The target is an alternative RNA polymerase sigma factor from Mycobacteriales, and the sequence shown may be only one domain of it. Sigma factors direct RNA polymerase to the promoters where transcription begins.

The target sequence: MGEHIRTVVDDRWASEDEFVDALRAGDTEAFRLLVDTMHAPLVRMARIYLSASIAEDAVQDTWTSVVRTIGSFEGRSTVKTWVFRIMLNRIRTLARTQGRTVPFAVAGPEADPYPSVDPNRMVHAELGAHHWSDVPARWDLLPEQRLLSREVRTLISHALAKLPDAQREVVSMRDVEGWTSEEICDALGISAVNQRVLLHRGRAALRAALEEYLDD

The binder is a 92-residue miniprotein, and it opens as the starting design: EDSAYELLLKAAKKFANNDGNTFFFQFFREFAKDNDFGDRFGILFFIIYLYLADAPEDMKTGGDEEEITDKVERLFNRFVRRDRDRDRDRDR

Co-folded model of the target and the binder:
């Protein structure tokens, strides 16, 4: 039986626990893998709610918070889910300044991205060695973007934009970004029943929009 | 020997055997890489995937596998073979 899209853990690391231990220890290659794996998906999700430049800023702020707080990550979720929750909190703050509503509050201790450690000293030293803006641009060329024409990607994005925000988020996570149902429920703080209802409704609306295009 | 229809049907049946929204996306990537398909076929791929991913578990039992084949065939005939007829008419 096949598996869902892999988490950030891949062939380099034997397990999620080993990967997390490396991140906590400041392992440069572990952090590079985390960013290489997640940056483009994070930007795509942020763009659901934010303009392109503001979405990029939100994701950069997310990485700053991750570096600052990874030492206190308790492993109650996957690191993928934890990083996403940090970003959702930031998106919700920024979306309010743009007059948009973001569904579902992110619950739990991961909602506090500002530990008592001096972030300016840590961020300055770490960012100087690992300039985050240089890595993310390469990830916008991942296979799903290259295999779908620009016009098809635009059409799918327009069809997704017609969905109510909660449905769009769940469909985007499940059907576009490959999150499992369990990961979605964990990241968004929703029940399995709620996730299935939102997904069913969102898929029906997306199908209808895409079929309307093909009928033209 | 694999036509676009038979490849699509093979992919759809493989997804029906998995809990695999993710696997369909990976197959779409590999499928598109090896085949020269227009944008409309790529969209059809995604529509069929959405139907298969949304099907209830009780509809995916052994007696319902022919529903998957019928759905794929109907959508392909409606959107691809109808589109092929339009392309033939463009040469006026």
């Amino acid at each position: 039986m096949g598996e869902h899209i892999r988490t950030v853990v891949d062939d380099r690391w034997a397990s999620e626990d080993e990967f997390v231990d490396a991140l906590r220890a400041g392992d440069t290659e572990a952090f590079r893998l985390l960013v290489d794996t997640m940056h483009a998906p994070l930007v795509r999700m942020a763009r659901i709610y934010l303009s392109a430049s503001i979405a990029e800023d939100a994701v950069q702020d997310t990485w700053t918070s991750v570096v600052r707080t990874i030492g206190s990550f308790e492993g109650r979720s996957t690191v993928k889910t934890w990083v996403f929750r940090i970003m959702l909190n930031r998106i919700r703050t920024l979306a309010r300044t743009q007059g948009r509503t973001v569904p579902f509050a992110v619950a739990g201790p991961e909602a506090d991205p500002y530990p008592s450690v001096d972030p300016n000293r840590m961020v300055h030293a770490e960012l100087g060695a690992h300039h985050w803006s240089d890595v993310p641009a390469r990830w916008d060329l991942l296979p799903e973007q290259r295999l779908l024409s620009r016009e098809v990607r635009t059409l799918i994005s327009h069809a997704l934009a017609k969905l109510p925000d909660a449905q769009r988020e769940v469909v985007s996570m499940r059907d576009v970004e490959g999150w499992t149902s369990e990961e979605i429920c964990d990241a968004l703080g929703i029940s399995a029943v709620n996730q299935r209802v939102l997904l069913h409704r969102g898929r029906a609306a997306l199908r209808a929009a895409l079929e309307e295009y093909l009928d033209d | 020997e694999d036509s676009a229809y038979e490849l699509l049907l093979k992919a759809a049946k493989k997804f029906a055997n998995n809990d695999g929204n993710t696997f369909f996306f990976q197959f779409f990537r590999e499928f598109a890489k090896d085949n020269d398909f227009g944008d409309r076929f790529g969209i059809l791929f995604f529509i069929i995937y959405l139907y298969l991913a949304d099907a209830p578990e009780d509809m995916k039992t052994g007696g319902d596998e022919e529903e998957i084949t019928d759905k794929v065939e109907r959508l392909f005939n409606r959107f691809v073979r109808r589109d092929r007829d339009r392309d033939r008419d463009r040469d006026r």

Everything said here about structure and binding comes from computation; none of it is an experimental finding.

In the starting model, the binder's helix 3 carries most of the interface. I43, F46, I47 and L50 line its greasy face and meet the target's L155, I156, L206, L210 and L214. Polar contacts sit around that core: binder D54 pairs with target H200 and R207, and binder R78 and R82 pair with target D215. Helix 2 adds F25, F28 and R29 along the target helix that holds L147 and L148. This design is the first reference.

## Round 1: D19G + F23Q + L44F

As a variant of the reference, D19G + F23Q + L44F is predicted to be a weaker binder of the target, so the reference stays. D19 and F23 lie in a binder loop and have no steady target contact before or after the change. L44, on helix 3, only grazes target L214, and phenylalanine does no more there. Binder R82 gains packing on target D215. The contacts don't explain the loss.

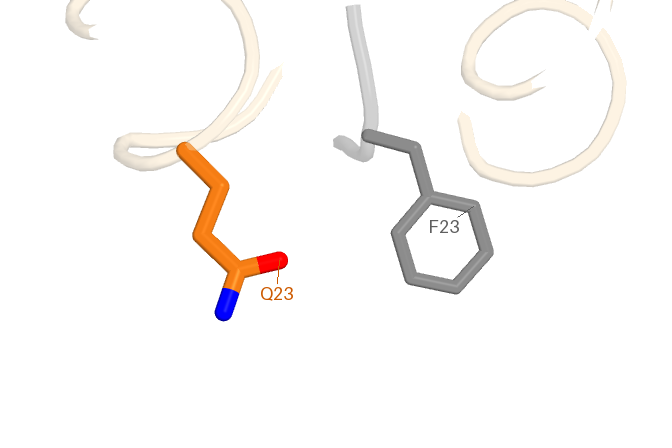
Close-up of F23Q, with the old binder laid onto the new pose, the old side chain gray and the new one orange; no target residue (these are blue in the close-ups) is near enough to be drawn. The close-ups each come from a single predicted structure, whose polar contacts are dashed; a bond that most other predictions lack is treated as absent in the text.

## Round 2: F25M + D39P + F76Y

The binder bearing F25M + D39P + F76Y is predicted to perform about like the reference, which is kept. On helix 2, F25 packs on target V176, while M25 packs on E144 and L148 instead. On helix 3, D39 hydrogen-bonds to target S149 and packs on V152, but its negative charge lies close to that of E151. P39 gives up the hydrogen bond and packs on E151. Losing one good contact and one like-charge clash may roughly cancel. Position 76, on helix 4, has no steady contact either way.

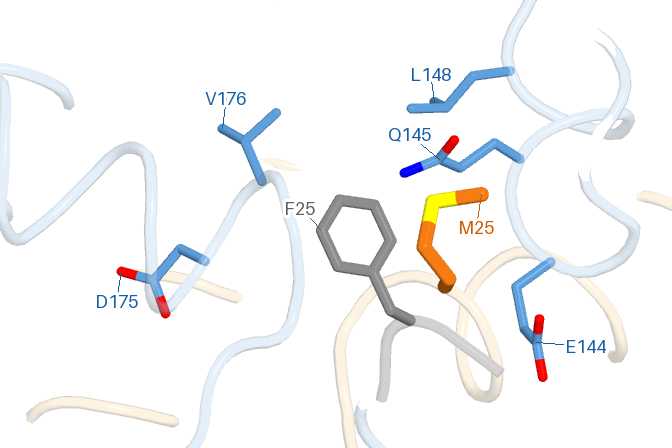
Close-up of F25M, with target residues E144, Q145, L148, D175 and V176.

## Round 3: Y51F + A53S + D89E

Y51F + A53S + D89E probably impairs binding, according to the model, and the reference is unchanged. Y51, on helix 3, packs on target R207 and hydrogen-bonds to E211. F51 keeps the packing but has no hydroxyl, so the hydrogen bond goes, which may be part of the cost. Nearby, residue 53 keeps its backbone hydrogen bond to target R203 as alanine or serine. Residue 89, in the tail, touches nothing steadily. The pose also shifts, and binder R82 gains a hydrogen bond to the backbone of D215, so the loss can't be pinned on one change.

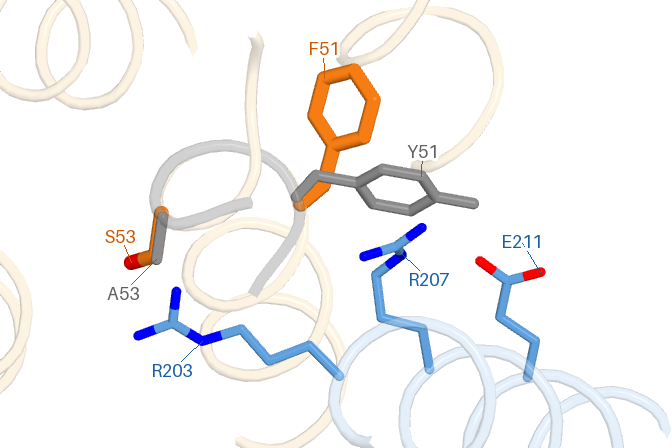
Close-up of Y51F and A53S, with target residues R203, R207 and E211.

## Round 4: N21G + T22V + R29K

When N21G + T22V + R29K is applied, the binder's overall hold on the target is predicted to stay about the same. The reference remains. In the loop before helix 2, N21 only brushes target R174, and G21 loses even that; residue 22 has no steady contact as threonine or valine. On helix 2, R29 packs on target P143 and L147, and K29 keeps the L147 part. Lysine is also long and positively charged, which may be why the swap is tolerated.

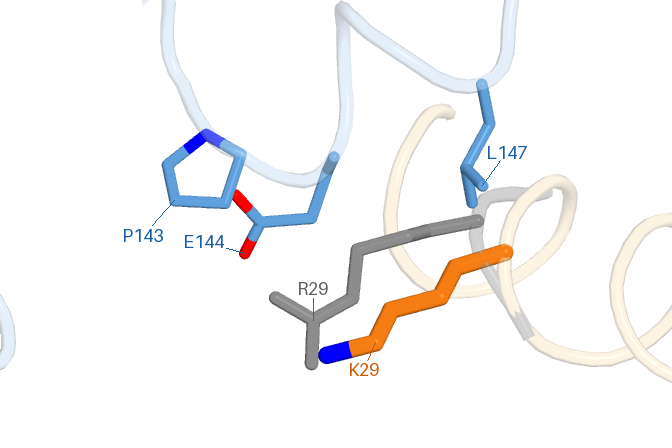
Close-up of R29K, with target residues P143, E144 and L147.

## Round 5: D19L + F25N + R29L

As a variant of the reference, D19L + F25N + R29L is predicted to be a weaker binder, and it is not carried forward. Both helix 2 positions lose their steady contacts: F25 had packed on target V176, and R29 on P143 and L147. L19 touches nothing steadily, as D19 did before it. The pose shifts as well. Asparagine is small and polar, so it is probably a poor stand-in for phenylalanine on a greasy patch, though the three changes can't be separated.

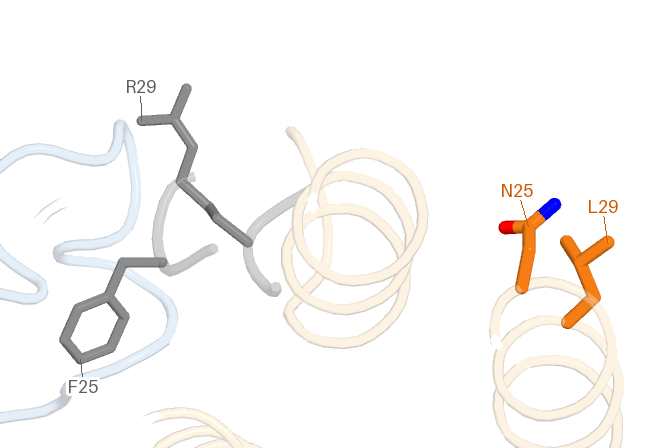
Close-up of F25N and R29L, with the old binder laid onto the new pose; no target residue is near enough to be drawn.

## Round 6: N21A + A53M + D54S

The binder bearing N21A + A53M + D54S is predicted to fall far short of the reference, which stays in place. The model doesn't settle on a pose it trusts, so the new contacts can't be read. What was at stake is clearer. On helix 3, D54 hydrogen-bonds to target H200, packs on H200 and R203, and forms a salt bridge with R207. Serine has no charge to offer R207, a likely part of the loss. A53M puts a much larger side chain next door, and N21 had only a slight contact with R174.

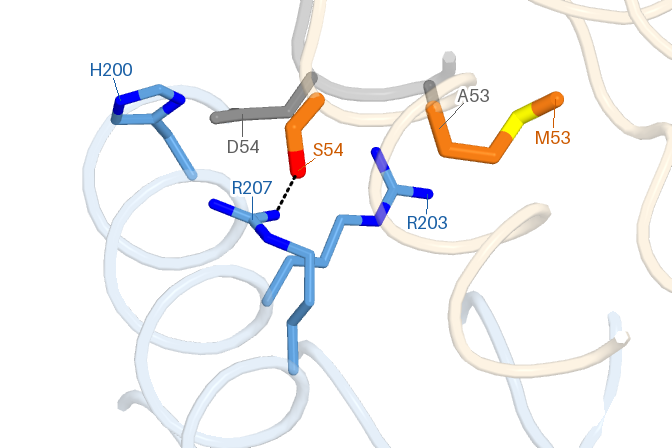
Close-up of D54S and A53M, with target residues H200, R203 and R207.

## Round 7: T22Y + Y49W + R78N

T22Y + Y49W + R78N probably impairs binding severely, by the model's reckoning, and the reference holds. Again no trustworthy pose emerges. In the reference, helix 3's Y49 packs on target D175 and hydrogen-bonds to it, while helix 4's R78 forms a salt bridge with D215. Asparagine can't replace that positive charge, which probably hurts. T22 had no steady contact, and the separate effects of the bulkier T22Y and Y49W stay unknown.

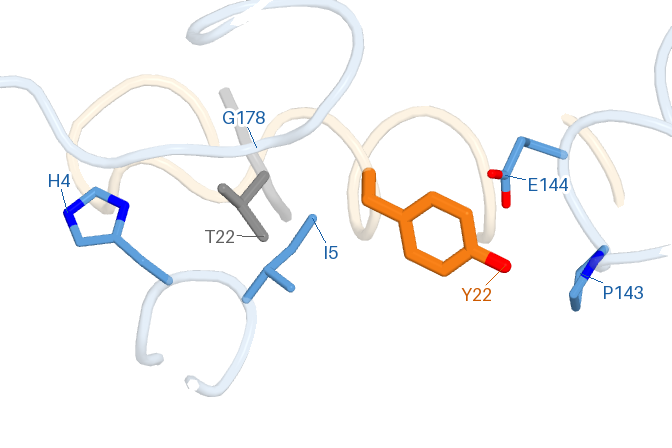
Close-up of T22Y, with the variant laid onto the earlier design's pose and target residues H4, I5, P143, E144 and G178.

## Round 8: L50I + A53I + R86K

When L50I + A53I + R86K is applied, contact with the target is predicted to weaken greatly, so the reference stays. No reliable pose is found. L50, on helix 3, packs on target D175, L206 and R207, and A53 sits close by with its backbone bonded to R203. Isoleucine is as greasy as leucine but shaped differently, and at 53 it is bulkier than alanine; a crowded fit is one possible cause. R86, on helix 4, only skims L214, D215 and D216, and lysine keeps its charge.

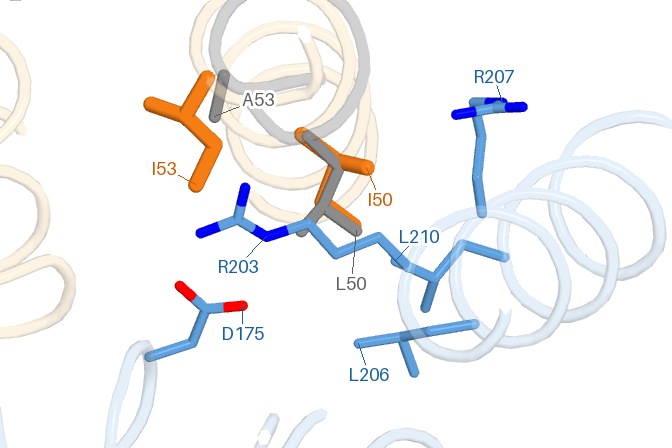
Close-up of L50I and A53I, with target residues D175, R203, L206, R207 and L210.

## Round 9: K33L + D39Y + D54N

As a variant of the reference, K33L + D39Y + D54N is predicted to be a weaker binder, and the reference is kept. Y39 trades D39's contacts with target S149 and V152 for packing on E151, L155 and Y213 and a hydrogen bond to Y213. N54 still hydrogen-bonds to H200 and packs on H200 and R203, but its salt bridge with R207 is gone, as expected when the charge is removed. That may outweigh the gains, which include a binder N21 hydrogen bond to the backbone of R174 and A53 packing on R203. Binder I43 loses Y213, and L33, on helix 2, merely grazes R146.

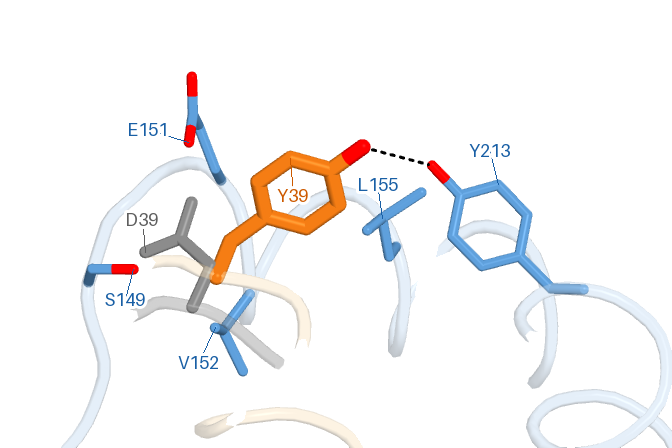
Close-up of D39Y, with target residues S149, E151, V152, L155 and Y213.

## Round 10: F28I + A53I + D54S

The binder bearing F28I + A53I + D54S is predicted to do far worse than the reference, which carries on. The model gives no pose worth reading. F28, on helix 2, had packed on target L148, and D54 had held H200, R203 and R207. D54S again removes the charge that pairs with R207, a probable cost. It again comes with a larger residue at 53, so this round doesn't tell the two apart, and F28I adds a third unknown.

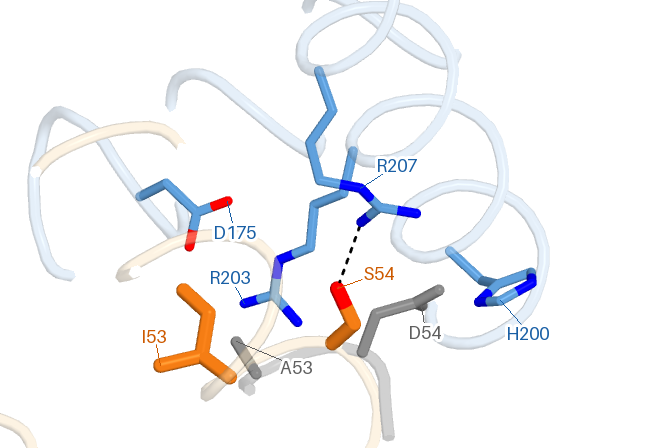
Close-up of D54S and A53I, with target residues D175, H200, R203 and R207.

## Round 11: T22V + Y51F + A53S

T22V + Y51F + A53S probably impairs binding, the model suggests, and the reference stays. F51 now only grazes target R207, and the hydrogen bond from Y51 to E211 is gone. S53 keeps the backbone hydrogen bond to R203, and V22 is as free of steady contact as T22. The missing hydroxyl at 51 is again a plausible cause, but Y51F and A53S have so far been tried only together.

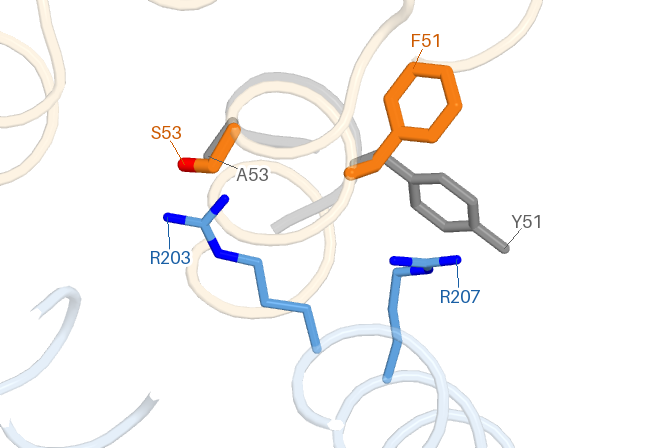
Close-up of A53S and Y51F, with the old binder laid onto the new pose and target residues R203 and R207.

## Round 12: F23T + D58N + K71Y

When F23T + D58N + K71Y is applied, contact with the target is predicted to strengthen, and all three changes are carried forward into a new reference. The visible gains are small. T23, in the loop, lightly touches target G178, where F23 had no steady contact. Y71, on helix 4, reaches the edges of R207 and E211, which K71 did not. Residue 58, at the end of helix 3, has no steady contact before or after. Such faint contacts don't fully account for the improvement, and no single change can claim it.

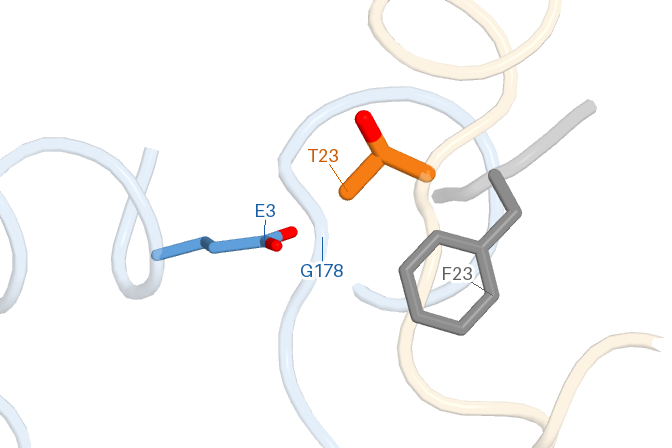
Close-up of F23T, with the old binder laid onto the new pose and target residues E3 and G178.

## Round 13: F25M + F28Y + E57D

As a variant of the new reference, F25M + F28Y + E57D is predicted to bind about equally well, so the reference stays. F25 now packs on target E144, L148 and V176; M25 packs on E144 and Q145. Y28 keeps F28's packing on L147 and L148, and residue 57, on helix 3, has no steady contact as either acid. Binder L44 gains L214 while I43 loses Y213. Methionine and tyrosine are both large enough to keep some packing on this surface, which may explain the even result.

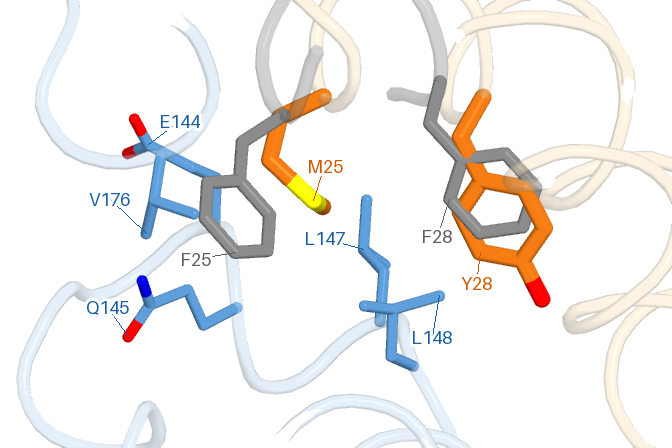
Close-up of F25M and F28Y, with target residues E144, Q145, L147, L148 and V176.

## Round 14: D39P + Y49F + R86Y

The binder bearing D39P + Y49F + R86Y is predicted to outperform the reference, and all three changes are carried forward. P39 packs on target L148 and E151, giving up D39's hydrogen bond to S149 and its contact with V152. F49 loses the hydrogen bond to D175 but still packs on it. Residue 86 has no steady contact either way. Binder F25 moves from E144, L148 and V176 to V152, R153 and I156. Taking a negative charge away from E151 may help, although D39P made no clear difference in its earlier combination.

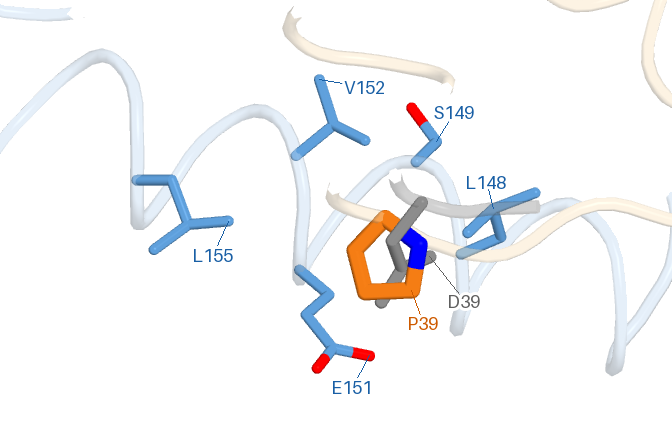
Close-up of D39P, with target residues L148, S149, E151, V152 and L155.

## Round 15: R29I + F46G + E57K

R29I + F46G + E57K probably impairs binding badly, in the model's view, and the reference is unchanged. No dependable pose results. F46, in the middle of helix 3, packs on target I156, D175, L206 and L210, and glycine has no side chain to fill that space, a likely major loss. E57 now hydrogen-bonds to H200 and packs on it, and E57K reverses its charge. R29 had only a faint contact with Q145.

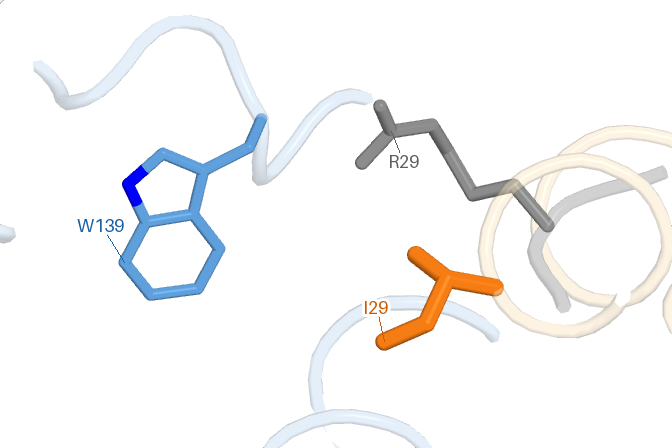
Close-up of R29I, with the variant laid onto the earlier design's pose and target residue W139.

## Round 16: S3M + K14F + F28Y

When S3M + K14F + F28Y is applied, contact with the target is predicted to weaken, and the reference stays. F28 packs on target L148, S149 and V152; Y28 packs on L147 and L148. The pose shifts, and binder F25 leaves V152, R153 and I156 for E144 and Q145, while F24 gains L148. The added hydroxyl may suit this greasy surface less well in the current pose, though F28Y was tolerated in round 13. The helix 1 changes, S3M and K14F, make no steady contact, but their influence can't be ruled out.

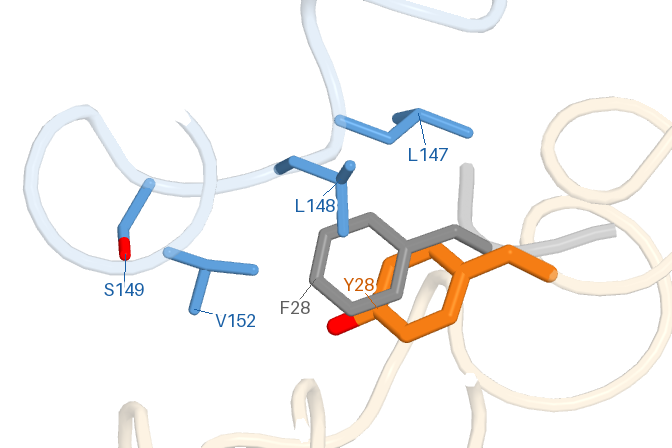
Close-up of F28Y, with target residues L147, L148, S149 and V152.

## The final design

The best design is the reference set in round 14. It carries F23T, D39P, Y49F, D58N, K71Y and R86Y, and is predicted to bind far better than the start: EDSAYELLLKAAKKFANNDGNTTFFQFFREFAKDNDFGPRFGILFFIIFLYLADAPENMKTGGDEEEITDYVERLFNRFVRRDRDYDRDRDR

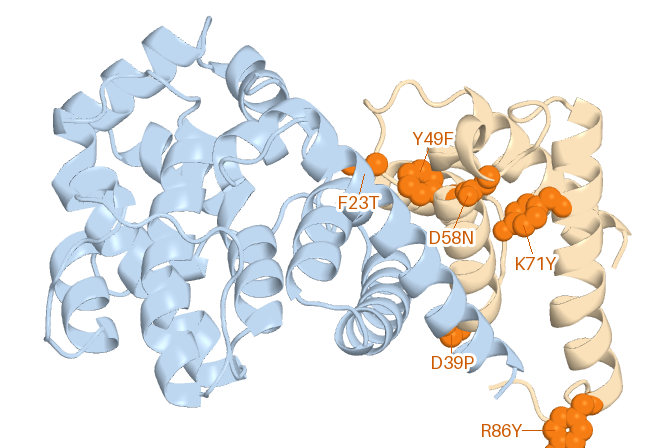
The whole final complex, with the target in pale blue, the binder in pale orange and the side chains that differ from the start as orange spheres.

## What this target wants from a binder

The predictions favor a greasy helix 3 at the center. In the final model, binder I43, F46, I47 and L50 cover target L155, I156, L206, L210 and L214. Large hydrophobic side chains suit these positions; F46G and L50I each appeared in a combination that failed badly.

Along the target helix running from L148 to I156, binder F25 and F28 supply aromatic packing. Methionine at 25 was tolerated twice, while asparagine came with a loss. Tyrosine at 28 gave mixed results.

Charge matters at the rim. Binder D54 faces target H200, R203 and R207, and every variant that removed its charge scored worse, always alongside other changes. Binder R78 and R82 face the acidic E211 and D215, so positive charge is favored there. At 39, near target E151, uncharged proline looks at least acceptable and perhaps helpful.

Position 53 is best left as a small alanine: the larger methionine and isoleucine appeared only in severe failures, and serine only in weaker designs, always in company. Tyrosine is the safer choice at 51, though its hydrogen bond to E211 is absent from the final model. At 49, phenylalanine belongs to the best design, while tryptophan appeared in a failed one.

Finally, some changes away from steady contacts came with gains that the interface doesn't explain. They are worth testing, but not worth turning into rules.